The target is a recombinase zinc beta ribbon domain-containing protein from Methylobacteriaceae, possibly just one domain of it. Its site combines an exposed strand edge, aromatic side chains, charged loops and part of a helix.

Target sequence: MSAGGKGDAVARVKGDREPVICGVCRRRANTGFGWAGKQGRPVLWLCDSPDCGRVARSVYEMPTIELDEYERRARDAAGERAGAFLDAIGKTDLATLTPEEWATFLQQVVVGFEDELRRMLLARTAPF

Starting binder, a 72-residue minibinder: PLRLKLSEKAYKILDNLGVTPELIEEDGKVYVKLTKDDDDIIVGRIKDDQIDSDGNVTLTDKQIKAIVRILQ

Predicted complex (target, then binder):
Amino acid sequence: MSAGGKGDAVARVKGDREPVICGVCRRRANTGFGWAGKQGRPVLWLCDSPDCGRVARSVYEMPTIELDEYERRARDAAGERAGAFLDAIGKTDLATLTPEEWATFLQQVVVGFEDELRRMLLARTAPF
Amino acid sequence: PLRLKLSEKAYKILDNLGVTPELIEEDGKVYVKLTKDDDDIIVGRIKDDQIDSDGNVTLTDKQIKAIVRILQ
């Protein structure tokens, strides 16, 4: 099988362009690195936050049931942040949100989840 | 064939960390594998813009900094 010239040969072995998700905070890790332990697989992919890198080994070794619990707690905390936003603007009916308010509400949920999950995993692995 | 071609600064940083870099291919994708003391492995994804027309693979400064953070 021939790929042709220099450019074609490089094209046969492509770099990875598919997005991956940070195993700690769940943000996109498109150019990220990951902890892979002694066997090199599976890979816990990481975003470029120093905090996520610092806890990578601990999260990699964490039982799935424990990580699932942190995910649930982070989701609930994000919901509280989003609810606080609605309280701050005095609205209880999502249908009345402006496009800007809707975007902010969604941001509270998404960013809140990502931030709270990272924070909880950092606190869990604190040396003291 | 692909080969790792890093800046002199990048090689010094990896050497000081005690890691050995190696390119690997899995499922048609290219990765860099970094092994420290035969016990700890860090994997990095290689994007197409990190591979030149001669098959030389580089790592960005941002990627090098991330490796340092993971190993601290």

The binder's third strand pairs with the target backbone at Gly32, Gly34, Ala36 and Gly37, while its second helix covers target Phe33, Trp35 and Leu46. All structures and outcomes here are computed predictions, with no affinity measured. Each candidate is compared with its parent, the best design so far, and substitutions are always in the binder.

## Candidate 1

Changing leucine 2 to phenylalanine and aspartate 39 to methionine is predicted to diminish binding sharply. Binder Leu2, in a loop, has no lasting target contact, and Asp39, on the third strand, only grazes target Gly37 and Lys38. The candidate cannot be placed reliably, which these sparse contacts do not explain. The parent stays.

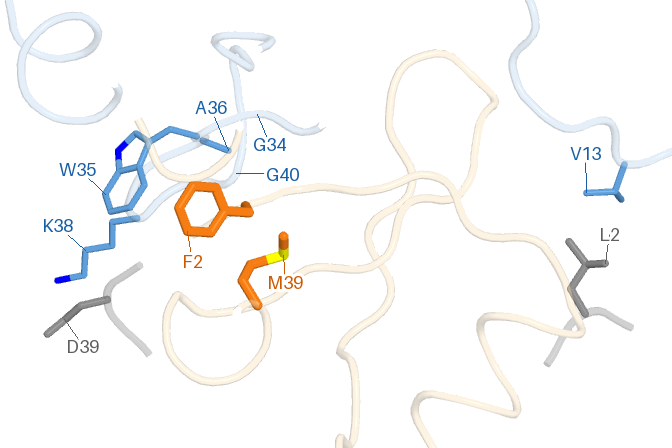
Leucine 2 to phenylalanine and aspartate 39 to methionine, with old side chains gray, new ones orange and target residues, including Trp35 and Lys38, blue. Dashes in these pictures mark polar contacts in a single prediction; only those that persist from model to model count as bonds in the text.

## Candidate 2

With glutamate 25 to arginine, aspartate 40 to serine and arginine 45 to glutamate, the design ranks far worse. Binder Glu25 has no steady partner, but Asp40 and Arg45 form salt bridges with target Arg57 and Asp16, respectively. No dependable complex emerges. Placing an acid beside target Asp16 is a plausible cause, though it is not tested alone.

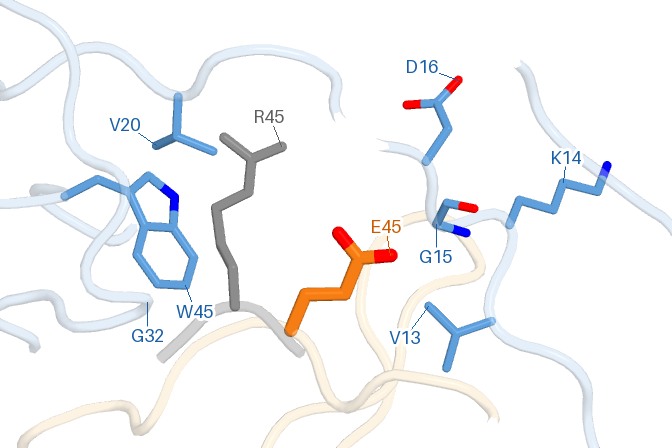
Arginine 45 to glutamate, with target Asp16, Gly32 and Trp45.

## Candidate 3

Glutamine 63 to tryptophan and isoleucine 70 to methionine, both on the second helix, give a better predicted binder. Where Gln63 touched target Phe33, the tryptophan also covers target Gly32 and hydrogen-bonds to the backbone of target Thr31. Methionine keeps the isoleucine's contacts with target Trp35 and Leu46 and adds Phe33 and Gly53, suggesting that a flexible, unbranched chain fits this patch more fully.

The binder also shifts, and its Arg45 trades a salt bridge with target Asp16 for one with Glu18. Both substitutions enter the new parent, with their separate contributions unresolved.

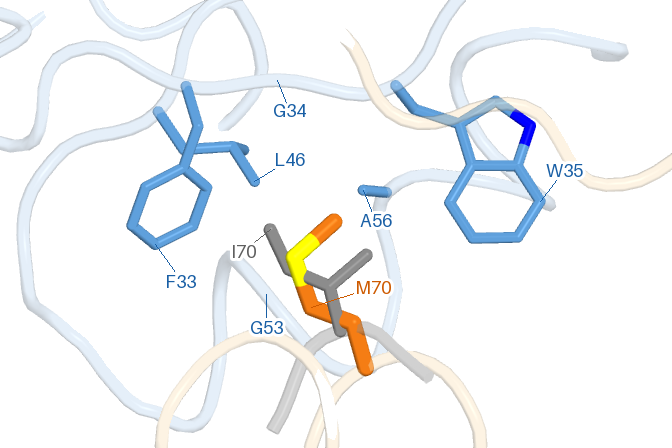
Isoleucine 70 to methionine, with target Phe33, Trp35, Leu46 and Gly53.

## Candidate 4

Valine 43 to phenylalanine with methionine 70 to isoleucine is expected to make a much weaker binder. In the parent, binder Val43 pairs with the backbone of target Gly34 and rests against target Ala36 and Val43. The new complex is too uncertain to interpret, so added bulk on the strand, shorter reach from the helix, or both could be responsible.

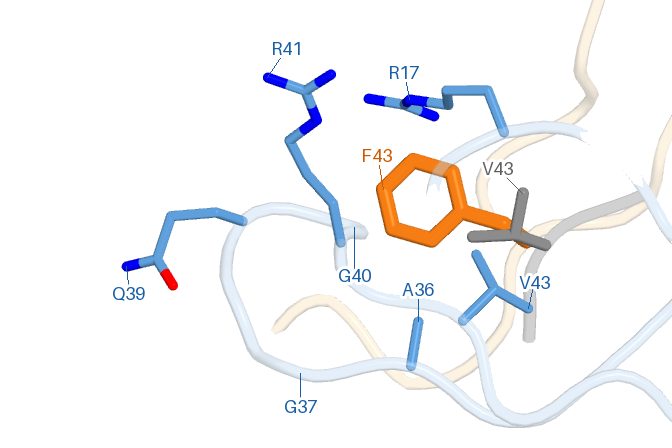
Valine 43 to phenylalanine, with target Arg17, Ala36 and Val43.

## Candidate 5

The combination of glutamate 26 to aspartate, tryptophan 63 to glutamine and leucine 71 to phenylalanine ranks worse. On the first strand, the shorter acid loses the salt bridges to target Arg17 and Arg41, probably for lack of reach. Glutamine retains target Phe33 but gives up Thr31 and Gly32, while either residue at binder position 71 touches target Trp35. No single loss can be blamed, and the parent is kept.

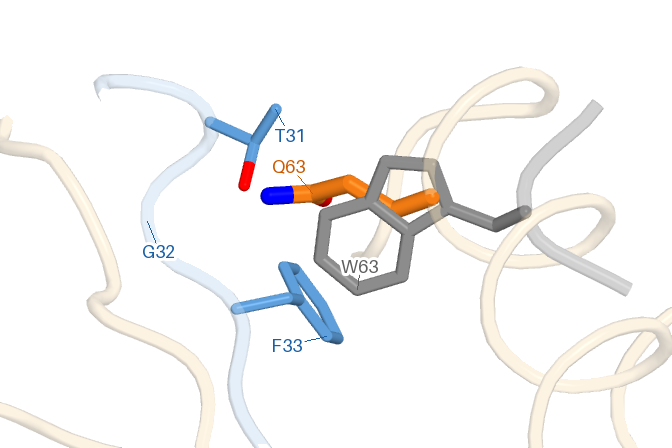
Tryptophan 63 to glutamine, with target Thr31, Gly32 and Phe33.

## Candidate 6

On its own, glutamate 26 to tryptophan is predicted to diminish binding greatly. The glutamate pairs with target Arg17 and Arg41, and its replacement leaves no credible bound arrangement. A bulky, neutral ring cannot form those salt bridges, which suggests that this spot favors a negative charge.

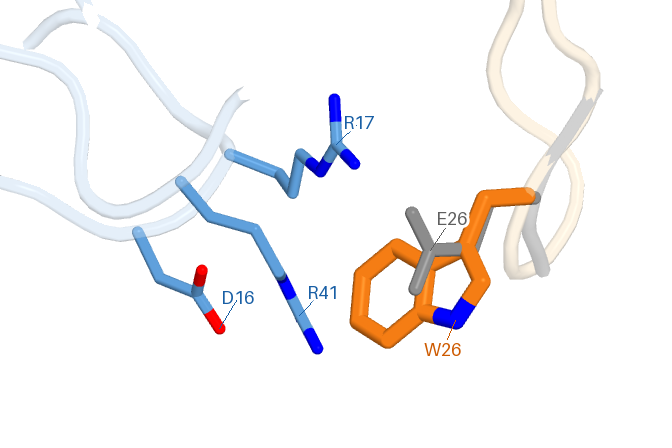
Glutamate 26 to tryptophan, with target Asp16, Arg17 and Arg41.

## Candidate 7

Aspartate 40 to asparagine is predicted to boost binding. This third-strand residue still lies against target Trp35, and its salt bridge with target Arg57 becomes a hydrogen bond. Binder Arg45 also gains close contact with target Glu18 and Trp45. A neutral amide may be cheaper to bury beside an aromatic ring than a charged group of similar shape. This candidate becomes the parent.

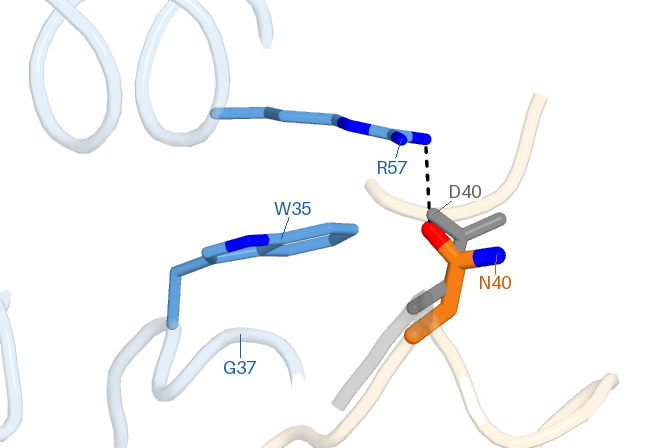
Aspartate 40 to asparagine, with target Trp35, Gly37 and Arg57.

## Candidate 8

Pairing valine 43 to phenylalanine with methionine 70 to histidine yields a far poorer predicted binder. The parent's Met70 lies among target Phe33, Trp35 and Leu46, where a rigid, polar histidine may fit badly. There is no reliable complex to inspect, and as in candidate 4, the phenylalanine's effect cannot be separated from the loss of methionine.

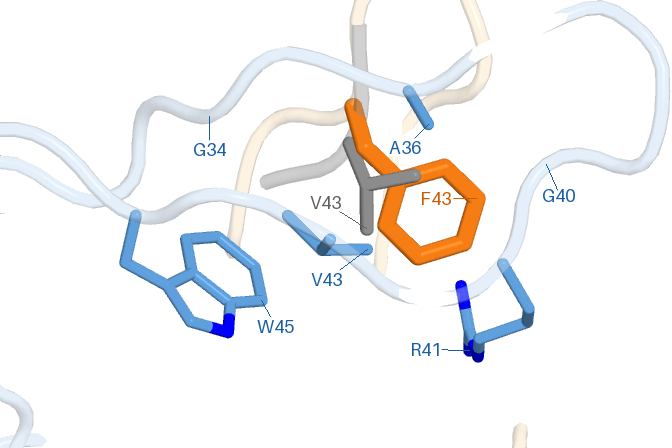
Valine 43 to phenylalanine, with target Gly34, Ala36, Val43 and Trp45.

## Candidate 9

Lysine 29 to asparagine plus tryptophan 63 to isoleucine ranks far worse. Binder Lys29, on the second strand, forms a salt bridge with target Glu18 that asparagine cannot reproduce. Isoleucine likewise has no side-chain donor for the backbone of target Thr31. Either loss could explain why the model finds no convincing placement.

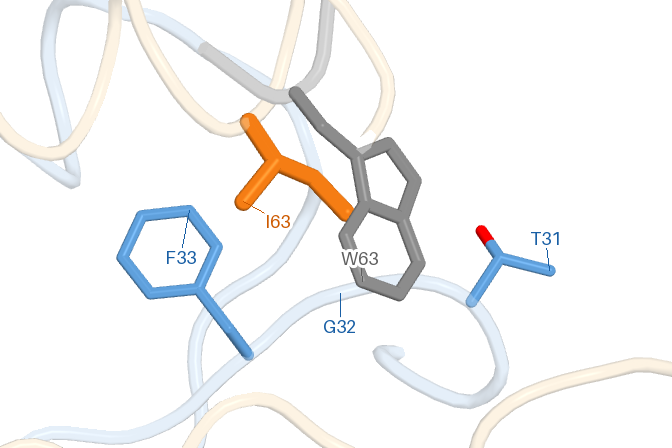
Tryptophan 63 to isoleucine, with target Thr31, Gly32 and Phe33.

## Candidate 10

After the single substitution of isoleucine 41 to asparagine, the design is expected to be a much weaker binder. Binder Ile41 makes backbone hydrogen bonds with target Ala36 and Gly37 and nestles against the adjoining loop at Lys38 and Gly40. With asparagine, the binding mode is uncertain. A branched hydrophobic side chain probably both supports the strand and shields its hydrogen bonds.

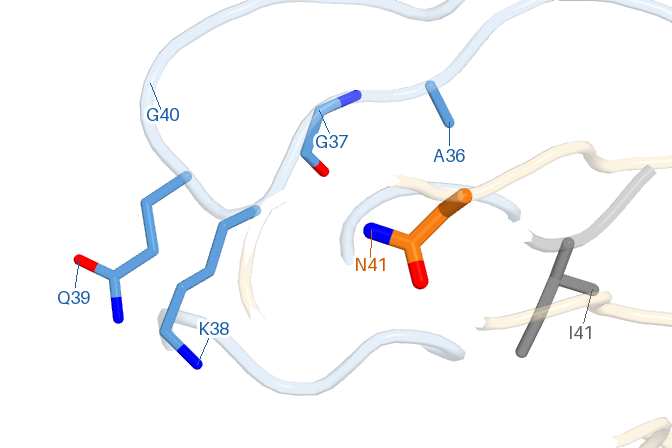
Isoleucine 41 to asparagine, with target Ala36, Gly37, Lys38 and Gly40.

## Candidate 11

Together, glutamate 26 to glutamine and tyrosine 31 to lysine are predicted to diminish binding severely. Both original residues hold target Arg17, the glutamate by charge and the tyrosine through packing and a hydrogen bond to its backbone. Neither replacement keeps a steady contact, and the binder shifts. A more positive surface probably suits this arginine poorly.

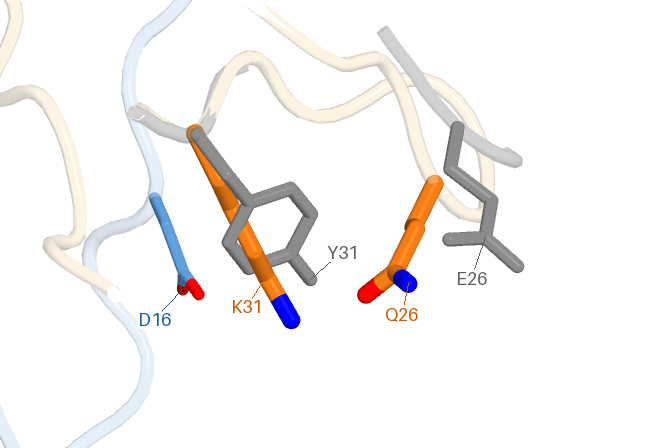
Glutamate 26 to glutamine and tyrosine 31 to lysine, with target Asp16.

## Candidate 12

Asparagine 40 to methionine, valine 43 to proline and glycine 44 to valine make a far poorer predicted binder. All sit on the pairing strand, and no trustworthy complex results. Proline lacks the backbone NH that valine can offer target Gly34, so disrupted pairing is a likely cause. Losing the amide beside target Arg57 or crowding target Phe33 may also contribute.

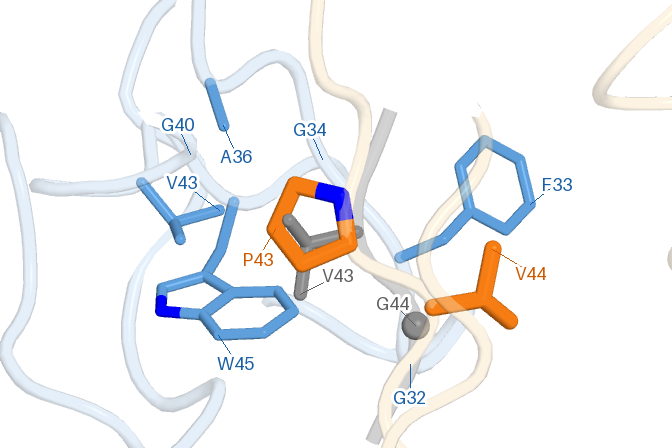
Valine 43 to proline and glycine 44 to valine, with target Gly32, Phe33 and Gly34.

## Candidate 13

The design carrying valine 43 to glutamine and arginine 69 to tyrosine ranks far worse. Binder Arg69 only brushes target Pro50, whereas the valine meets nonpolar target Ala36 and Val43. A polar glutamine there is the more obvious suspect, but without a dependable structure the tyrosine cannot be excluded.

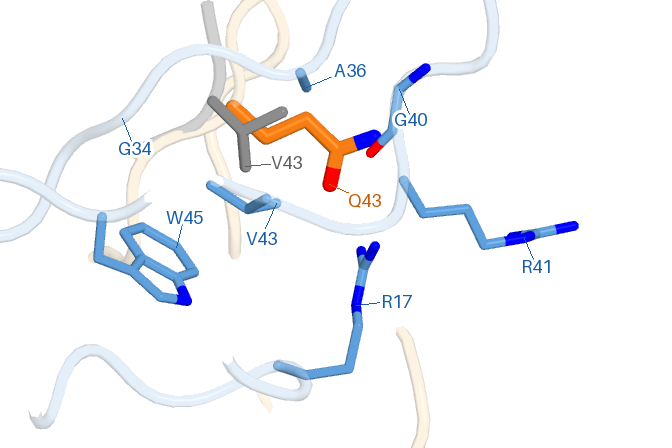
Valine 43 to glutamine, with target Gly34, Ala36 and Val43.

## Candidate 14

A much weaker binder is expected from asparagine 40 to threonine with valine 43 to methionine. Threonine stays against target Trp35 but drops the hydrogen bond to target Arg57. Methionine preserves the valine's contacts and reaches target Trp45. Elsewhere, binder Arg45 lets go of target Glu18, and binder Trp63 loses its hydrogen bond to target Thr31. The added packing apparently fails to offset these polar losses.

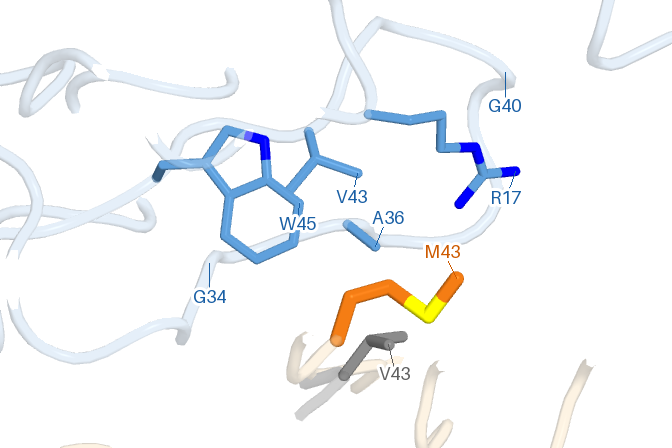
Valine 43 to methionine, with target Ala36, Val43 and Trp45.

## Candidate 15

Glycine 44 to valine alone ranks far worse. The glycine skims target Gly32, Phe33 and Trp45. Valine makes firmer contact with target Phe33, but binder Glu26 and Tyr31 lose their polar links to target Arg17. Despite some new contacts elsewhere, a side chain here seems to disturb the fit of the neighboring strands. Candidate 7 remains the parent.

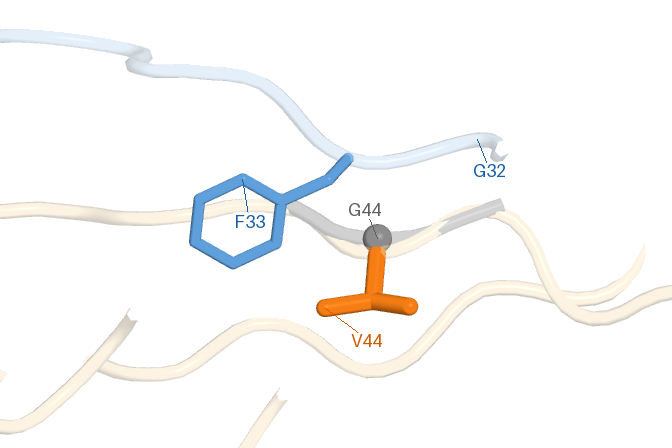
Glycine 44 to valine, with target Gly32 and Phe33.

## Candidate 16

With valine 43 to phenylalanine, tryptophan 63 to glutamine and arginine 69 to glutamate, the design is expected to be a stronger binder. Phenylalanine keeps the pairing with target Gly34 and the contact with target Val43, while exchanging target Ala36 for Arg17. Glutamine maintains the links to target Thr31 and Phe33. Where arginine hardly reached target Pro50, glutamate lies against Pro50 and Gly53 and forms a salt bridge with target Arg54. Binder Val32, Leu34 and Leu59 also close around target Phe33.

All three substitutions are kept, and none can be credited alone. Unlike candidates 4 and 8, this design gives its Phe43 the company of Met70 and Glu69, so the ring's effect may depend on context.

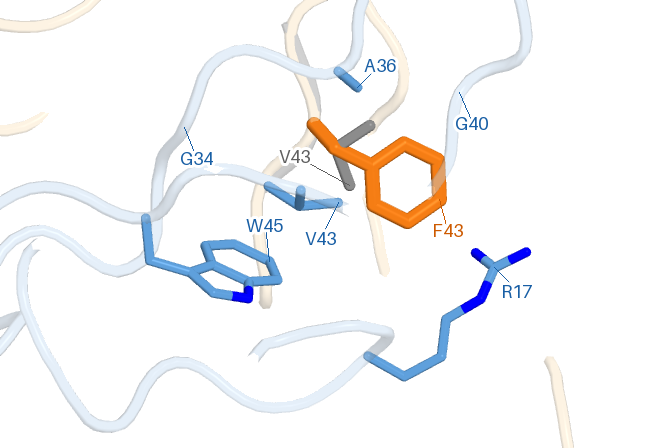
Valine 43 to phenylalanine, with target Arg17, Gly34 and Val43.

## What the predictions favor

Candidate 16 is the best overall and ranks far better than the start. It differs from the start at binder Asn40, Phe43, Glu69 and Met70.

Final sequence: PLRLKLSEKAYKILDNLGVTPELIEEDGKVYVKLTKDDDNIIFGRIKDDQIDSDGNVTLTDKQIKAIVEMLQ

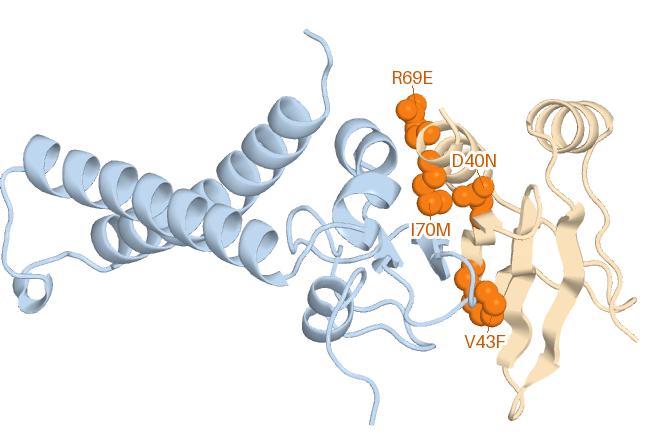
The final complex, with the target pale blue, the binder pale orange and side chains that differ from the start as orange spheres.

The predictions favor a binder strand paired with the target from Gly32 to Gly37. That strand does best with a neutral amide at 40, isoleucine at 41, glycine at 44 and, depending on context, valine or phenylalanine at 43. On the binder helix, the preferred combination has flexible, hydrophobic Met70 over target Phe33, Trp35 and Leu46, a hydrogen-bond donor at 63, and an acid at 69 facing target Arg54. At the rim, binder Glu26 and Tyr31 hold target Arg17, while binder Lys29 and Arg45 complement target Glu18.

The clearest things to avoid in the binder are tryptophan at 26, asparagine at 41 and valine at 44, each tested alone. Combined substitutions also argue, less directly, against proline or a polar residue at 43, an acid at 45 and replacing Met70.